Replacements in an antibody Fv against Enhancer of rudimentary homolog

The target was Enhancer of rudimentary homolog from Naegleria: MSKGHSILLVQFEKSAQSRTYFDYESVSEMADGVCKLFERSLKKINSSKSKVQYSVADLHDWIDRLTDITCLTFKDAAYIPHDRDWIKKTVYNHLKKTVEKANKSNNNNN

The starting Fv, with heavy (H:) and light (L:) chains each numbered sequentially, was: VH: EVQLQQSGAELVRPGASVKLSCTASGFTFTSYYMHWVKQRPEQGLEWIGRIYPSTGILEYDPSFQGKATITADTSSNTAYLELSSLTSEDTAVYYCTRGIRYQGPVMEYWGQGTSVTVSS VL: DIQMTQSPASLSASVGETVTITCRASGNLFSYIAWYQQKQGKSPQLLVYNANILADGVPSRFSGSGSGTQYSLKINSLQPEDFGSYYCQHKVIGLAITFGGGTKLEVK

Backbone model:
């Protein structure tokens, strides 16, 4: 098992049938996966086709509304559990890096 | 016990600035959004904005951008609201609140409020 | 932004009566609505969130209901401590947090 392999455990709704898991090769891929799940949820909410901008606070609100979320990361032959607060910080740091890279690309193309 | 202790009443002149404080205890300050809410005399509640203290993530109501500045000091577990270029419309009680955990942006605990009076 | 219309603006009722306060929005709230009580001279207190979930310690005579653009707070068998002001609040992802205009509940 490679270092940084991550298992994201999610329960979307009150029903236990909404429990599932996702696995990722790294923490960075897990963070991106959480963002993609949120973006899927946004499409359902905004099906009326109006433009909706969102903030990191909106993503945190969405994470907080999930019935359950936990991330296990592989380190030293074991999986280390991480709670919702760790996931929120990790996703924020991922988005911050992504925005910084996009801003550099846009400036260079101008 | 969760407590949000706000700073005392302020009497200020138009054009000045004021900085209100809200000291939190009884919970992990860095793990909750802290909100500020305005209530003018005989009027309803207006949301100003919020901060996530561990990261400094901010969100403001558009009508308070340029008027309000929200900050937090994680070493003293204190949130701040600074109001600039004060006018009579800024005369109000200002509440700090702690968001509910794991239930969305709902204001579970409220401070006692700070009265700000702007008079010439 | 979503406009909130809270009705009625004021309401007179007697102890023991049942009252209903309504919040109507200009767009779908997806049940992301909360209700607060504010007694005179006091800070607001959370009553209901996510449309129909009672906050801890709130008496069962309070209930929330609704969907889409219209939501209600119902108070069964009013008690003397229930008089005061009531506010609804929404947060839809991508929009600012907004409060309704309030309802003042007074003793008849």
């Amino acid at each position: 098992m490679s270092k940084g392999h991550s298992i994201l455990l999610v329960q979307f709704e009150k029903s236990a049938q909404s429990r599932t898991y996702f696995d990722y090769e790294s923490v960075s891929e897990m963070a991106d996966g959480v963002c993609k799940l949120f973006e899927r949820s946004l499409k359902k909410i905004n099906s009326s086709k109006s433009k909706v901008q969102y903030s990191v606070a909106d993503l945190h609100d969405w994470i907080d509304r999930l019935t359950d979320i936990t991330c296990l990361t592989f380190k030293d032959a074991a999986y280390i559990p991480h709670d919702r607060d760790w996931i929120k910080k990790t996703v924020y740091n991922h988005l911050k890096k992504t925005v910084e890279k996009a801003n550099k690309s846009n400036n260079n193309n101008n | 016990e969760v407590q949000l202790q706000q700073s005392g009443a302020e009497l200020v002149r138009p054009g000045a600035s004021v900085k209100l404080s809200c000291t939190a205890s009884g919970f992990t300050f860095t793990s909750y959004y802290m909100h500020w809410v305005k209530q003018r005399p005989e009027q309803g509640l207006e949301w100003i904005g919020r901060i996530y203290p561990s990261t400094g993530i901010l969100e403001y109501d558009p009508s308070f951008q340029g008027k309000a500045t929200i900050t937090a000091d994680t070493s003293s577990n204190t949130a701040y609201l600074e109001l600039s270029s004060l006018t009579s419309e800024d005369t109000a009680v200002y509440y700090c609140t702690r968001g509910i955990r794991y239930q969305g942006p709902v204001m579970e605990y409220w401070g006692q409020g700070t009265s700000v009076t702007v008079s010439s | 932004d979503i406009q909130m219309t809270q009705s009625p603006a004021s309401l007179s009722a007697s102890v023991g009566e049942t009252v209903t306060i309504t919040c109507r929005a200009s767009g779908n709230l997806f049940s992301y609505i909360a209700w607060y009580q504010q007694k005179q001279g006091k800070s607001p207190q959370l009553l209901v969130y996510n449309a129909n979930i009672l906050a801890d310690g709130v008496p069962s005579r309070f209930s929330g209901s609704g969907s889409g653009t219209q939501y209600s707070l119902k108070i069964n068998s009013l008690q003397p401590e229930d008089f005061g002001s009531y506010y609804c609040q929404h947060k839809v992802i991508g929009l600012a947090i907004t409060f309704g205009g309030g309802t003042k509940l007074e003793v008849k």

Every structure and binding effect described here was computed, and none was measured.

The first variant made H:R50L in the starting Fv, which served as the reference. H:Arg50, in CDR-H2, formed a salt bridge with target Asp61. What the replacement did was sharply reduce predicted binding. The complex could not be modelled reliably, probably because leucine left the aspartate without a charged partner.

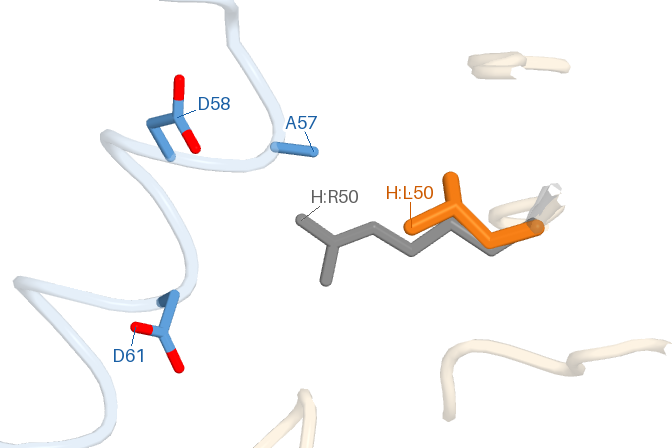
H:R50L near target Ala57, Asp58 and Asp61, with the old side chain gray, the new one orange and the target residues blue. Only one of the repeated predictions is pictured each time, with dashes for its possible hydrogen bonds; the text follows the consensus of the predictions, so the two can differ.

H:R50E reversed the charge of the same arginine that paired with target Asp61. Per the model, binding fell far below the reference. No dependable binding geometry emerged, and a glutamate here would be expected to repel the aspartate.

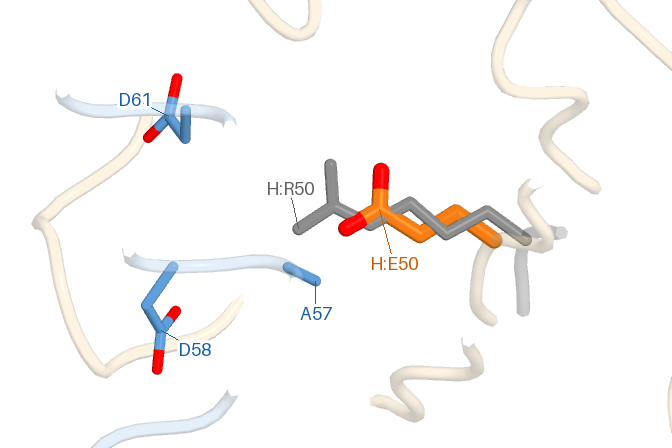
H:R50E with target Ala57, Asp58 and Asp61.

H:E59I replaced a CDR-H2 glutamate that lay close to another negative charge, target Asp58. It was strongly unfavorable for predicted binding, and the placement of the Fv became uncertain. Removing a like charge might have been expected to help, so the contacts did not explain the loss.

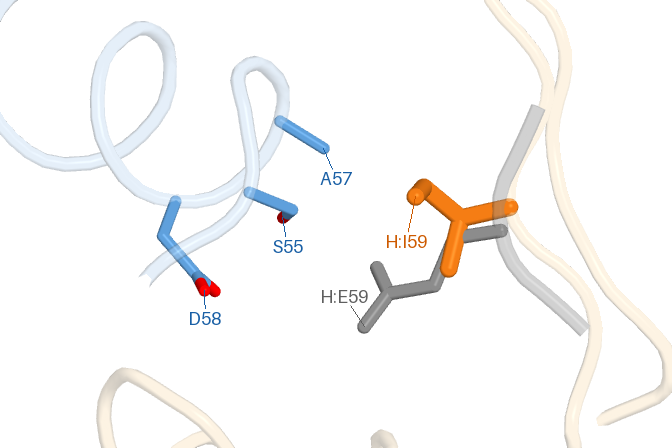
H:E59I with target Ser55, Ala57 and Asp58.

L:Y32W enlarged the CDR-L1 aromatic ring resting against target Arg65. The variant showed essentially unchanged binding in the model and was not kept. Tryptophan lay against the same arginine, suggesting that either ring supplied an adequate surface.

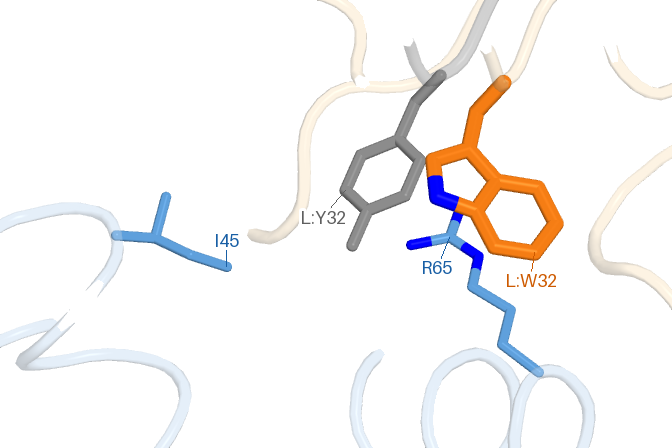
L:Y32W with target Ile45 and Arg65.

H:R50K put lysine in place of the arginine bridging to target Asp61. For predicted binding, this was very harmful, leaving no trustworthy model of the complex. Positive charge alone seemed insufficient, and the site probably needed arginine's reach or its several hydrogen-bond donors.

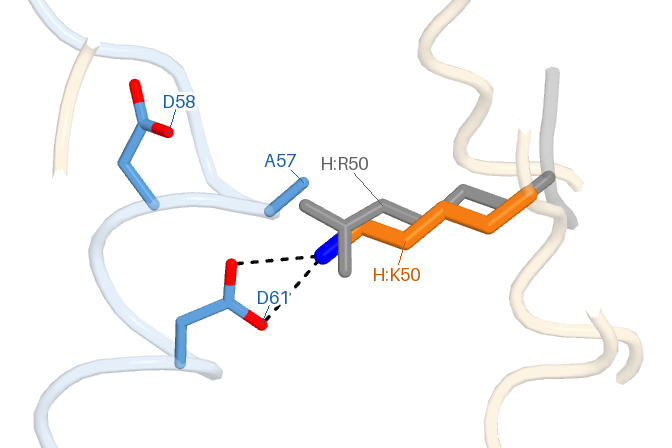
H:R50K with target Ala57, Asp58 and Asp61.

H:R101K made the same exchange in CDR-H3, where arginine formed a salt bridge with target Asp85. The computed result was about the same binding, and the reference stood. Lysine preserved the bridge, so this site appeared less particular about the shape of its cation.

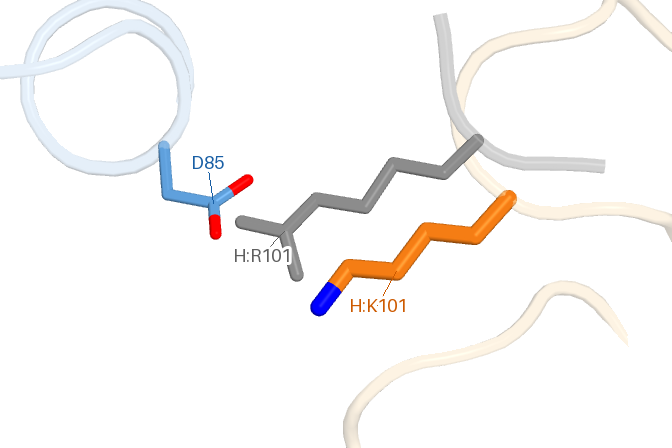
H:R101K with target Asp85.

H:E59L put leucine in place of the glutamate near target Asp58. Its effect, basically, was to cut predicted binding severely, with no reliable arrangement of the complex. Two hydrophobic replacements had now fared alike, hinting that the glutamate's polarity served a purpose its contacts did not reveal.

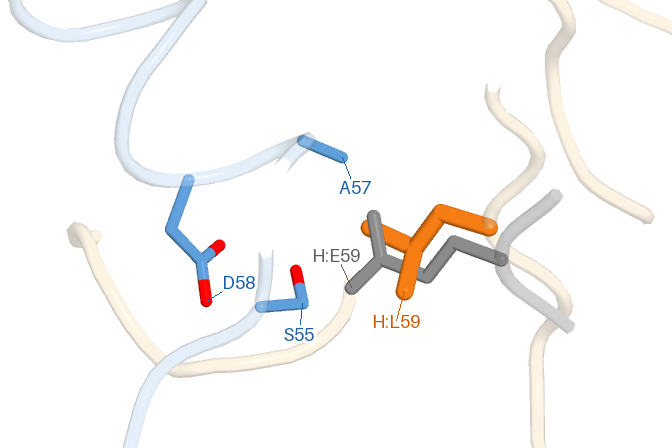
H:E59L with target Ser55, Ala57 and Asp58.

L:I93V shortened a CDR-L3 side chain that touched target Phe38, Leu42 and Asp58. Per the model, binding moved upward, and this variant became the reference. Valine retained target Leu42 and Asp58 but exchanged Phe38 for Tyr54. Being one carbon smaller may have let it sit more comfortably in this largely hydrophobic patch.

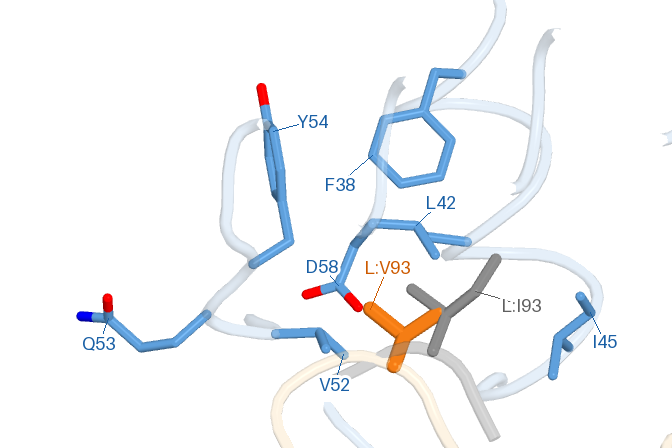
L:I93V with target Phe38, Leu42, Tyr54, Asp58 and their neighbors.

H:I57L moved the branch point of a CDR-H2 side chain lying against target Val56 and Tyr92. It was favorable for predicted binding and joined L:I93V in the reference. Leucine kept both contacts and added target Ala57, while H:Thr55 gained contact with target Lys89. Since the volume was unchanged, shape was the likely advantage against these helices.

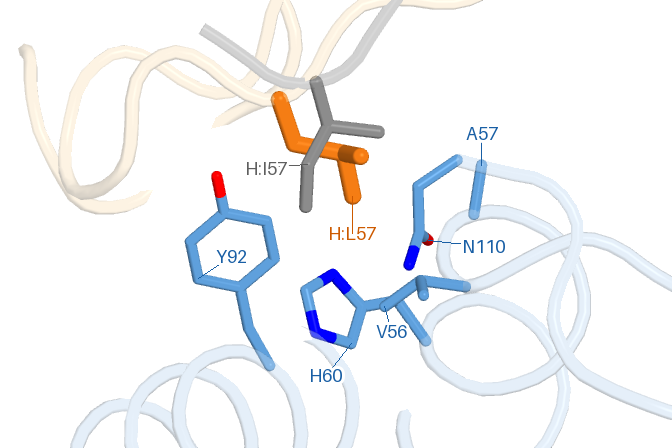
H:I57L with target Val56, Ala57, His60, Tyr92 and Asn110.

H:P105V replaced the CDR-H3 proline resting on target Asp61. The variant showed about the same computed binding and was set aside. Valine only grazed the aspartate. H:Leu57 gained target His60, and H:Tyr102 gained contact with target Asp64 and a hydrogen bond to Asp85. Meanwhile H:Ser31 lost its hydrogen bond to target Asp85, and H:Tyr33 lost its contact with target Ala57 and its hydrogen bond to His60. These shifts may have cancelled out.

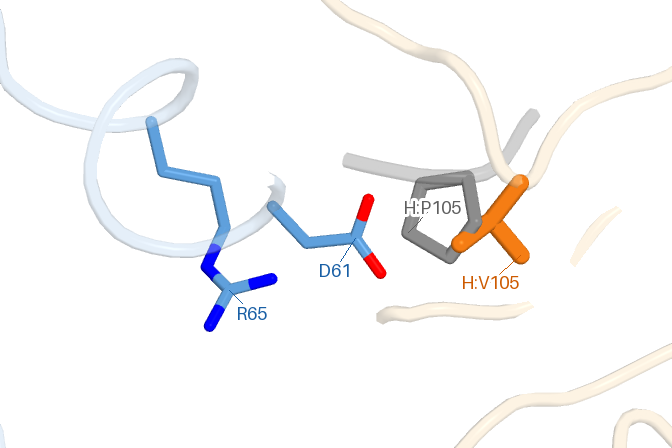
H:P105V with target Asp61 and Arg65.

H:Y33W changed a CDR-H1 tyrosine that touched target Ala57 and His60 and hydrogen-bonded to the latter. For predicted binding it was beneficial, and it was carried into the reference. Tryptophan kept those interactions, while H:Leu57 reached target His60, H:Tyr102 reached target Asp64, and L:Tyr32 hydrogen-bonded to target Arg65. Lost were the hydrogen bond from H:Ser31 to target Asp85 and the packing of H:Tyr52 and H:Leu57 against target Lys88 and Ala57, respectively. The broader ring may have seated the whole interface better.

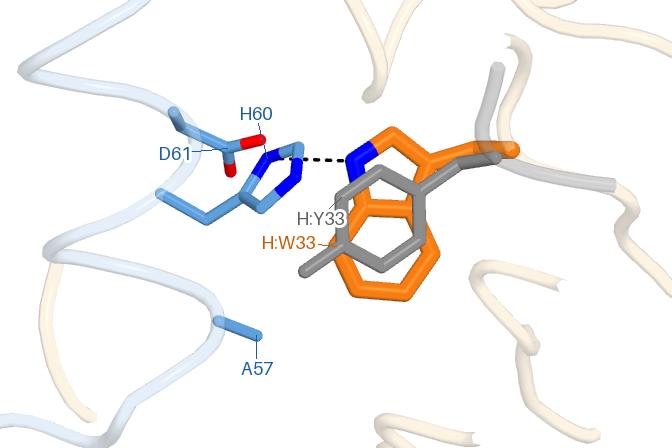
H:Y33W with target Ala57, His60 and Asp61.

H:Y102R replaced the CDR-H3 tyrosine lying against target Asp64 and Arg84. Computed binding was essentially unaltered, so tyrosine stayed. Arginine kept both contacts and hydrogen-bonded to the backbone of target Asp64 and Leu66, but its charge near target Arg84 probably offset that gain.

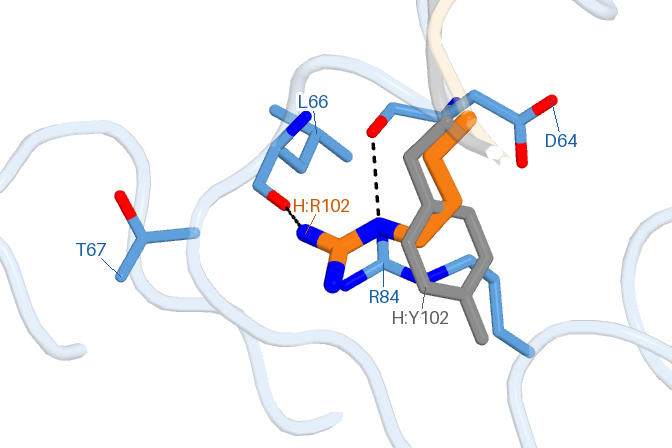
H:Y102R with target Asp64, Leu66, Thr67 and Arg84.

H:R50K was repeated on the updated reference, where arginine still paired with target Asp61. What it did was greatly reduce predicted binding. Again the complex could not be placed with confidence, suggesting that the replacements elsewhere had not relaxed the need for arginine.

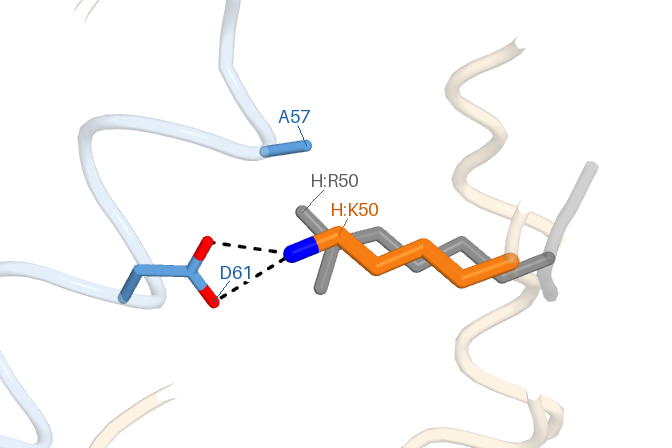
H:R50K with target Ala57 and Asp61.

L:V93I restored isoleucine where valine touched target Leu42, Tyr54 and Asp58. Per the model, binding dropped far below the reference. Contact with target Tyr54 disappeared, and the earlier one with Phe38 did not return. H:Tyr102 also lost target Asp64, and L:Tyr32 lost its hydrogen bond to target Arg65, so the extra bulk may have disturbed the fit well beyond its own site.

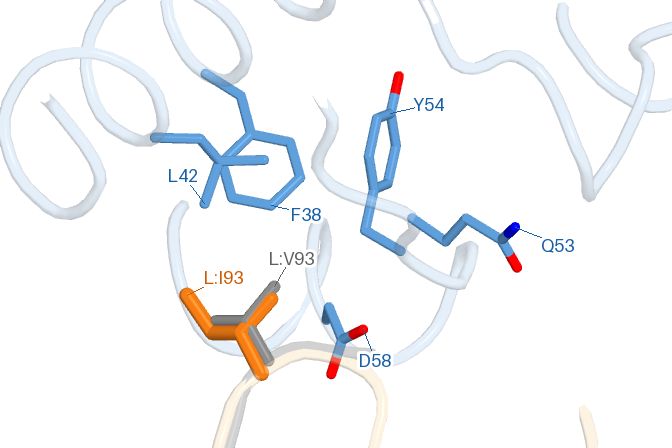
L:V93I with target Phe38, Leu42, Gln53, Tyr54 and Asp58.

L:K91R changed the CDR-L3 lysine that formed a salt bridge with target Asp58. It was highly unfavorable for modelled binding. The bridge survived, but the hydrogen bonds from H:Trp33 to target His60 and from L:Tyr32 to target Arg65 did not. Accommodating the larger charged group plausibly shifted the surrounding interface.

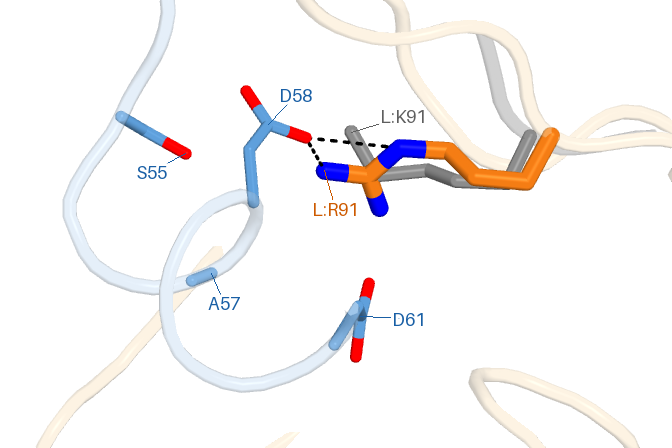
L:K91R with target Ser55, Ala57, Asp58 and Asp61.

H:L57W introduced a large aromatic ring where leucine met target Val56, His60 and Tyr92. The variant showed much weaker predicted binding, and leucine was retained. Tryptophan touched target Val56 and Tyr92 but not His60, and was perhaps too broad and rigid for the space.

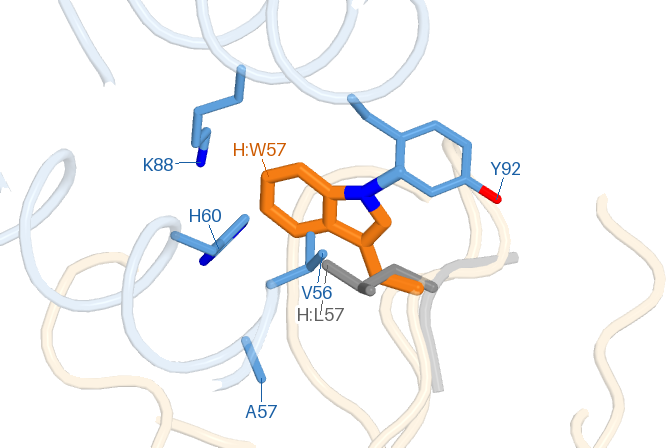
H:L57W with target Val56, Ala57, His60, Lys88 and Tyr92.

L:L95K placed a charge at a CDR-L3 position with no persistent target contact. For predicted binding it was inconsequential, and it was not adopted. Lysine found no lasting partner either, which probably explained the indifference.

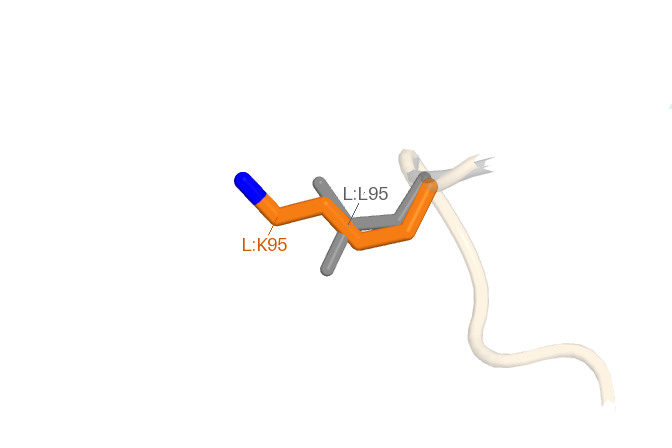
L:L95K, with no target residue near enough to draw.

H:V106I lengthened a CDR-H3 residue that did not consistently touch the target. The calculation gave about the same binding, leaving the reference unchanged. Isoleucine likewise made no regular contact, so its added carbon apparently had nothing to engage.

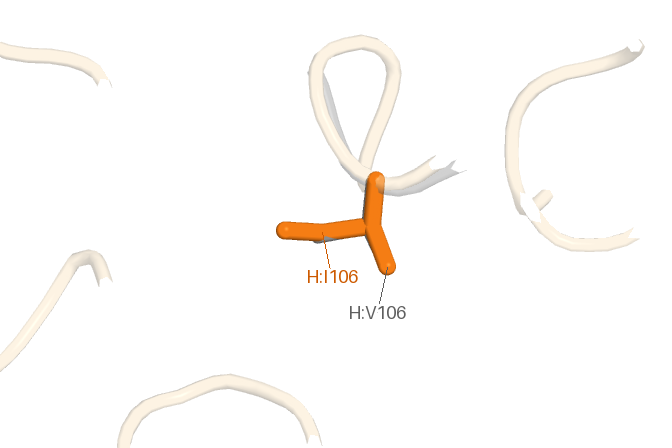
H:V106I, with no target residue within drawing range.

The best design overall was L:I93V + H:I57L + H:Y33W. It had a confidently modelled interface and was predicted to bind far better than the starting Fv.

Its sequence was: VH: EVQLQQSGAELVRPGASVKLSCTASGFTFTSYWMHWVKQRPEQGLEWIGRIYPSTGLLEYDPSFQGKATITADTSSNTAYLELSSLTSEDTAVYYCTRGIRYQGPVMEYWGQGTSVTVSS VL: DIQMTQSPASLSASVGETVTITCRASGNLFSYIAWYQQKQGKSPQLLVYNANILADGVPSRFSGSGSGTQYSLKINSLQPEDFGSYYCQHKVVGLAITFGGGTKLEVK

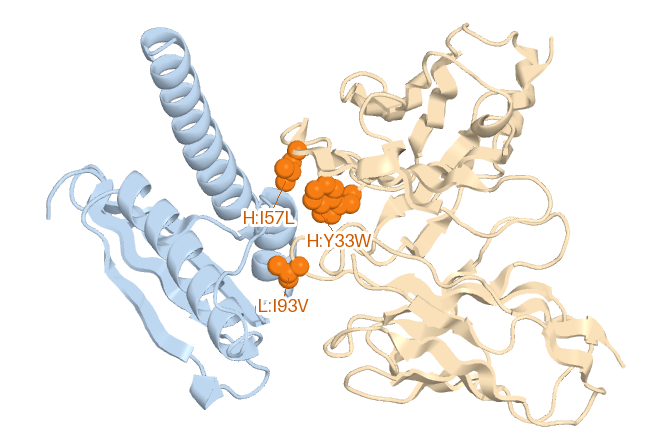
The final complex, with the target pale blue, the Fv pale orange and the side chains that differ from the start as orange spheres.

Taken together, the predictions favored positive side chains matched individually to the target's aspartates. Target Asp61 called for H:Arg50, which even lysine could not replace. Target Asp58 preferred L:Lys91 to arginine and also took a backbone hydrogen bond from L:Gly94. Target Asp85 accepted either arginine or lysine at H:101.

Around these charges, the predictions favored closely fitted nonpolar and aromatic side chains: the small L:Val93 against target Leu42 and Tyr54, H:Leu57 against target Val56, His60 and Tyr92, and the broad, hydrogen-bonding H:Trp33 against target Ala57 and His60. The single replacements tried at L:32, L:95, H:102, H:105 and H:106 made little difference.

The predictions argued against extra bulk at L:93, tryptophan at H:57, and replacing H:Glu59 with an aliphatic residue, despite its proximity to target Asp58. They also cautioned against assuming that similar residues were interchangeable, since a single carbon or a different cation could greatly change modelled binding to this target.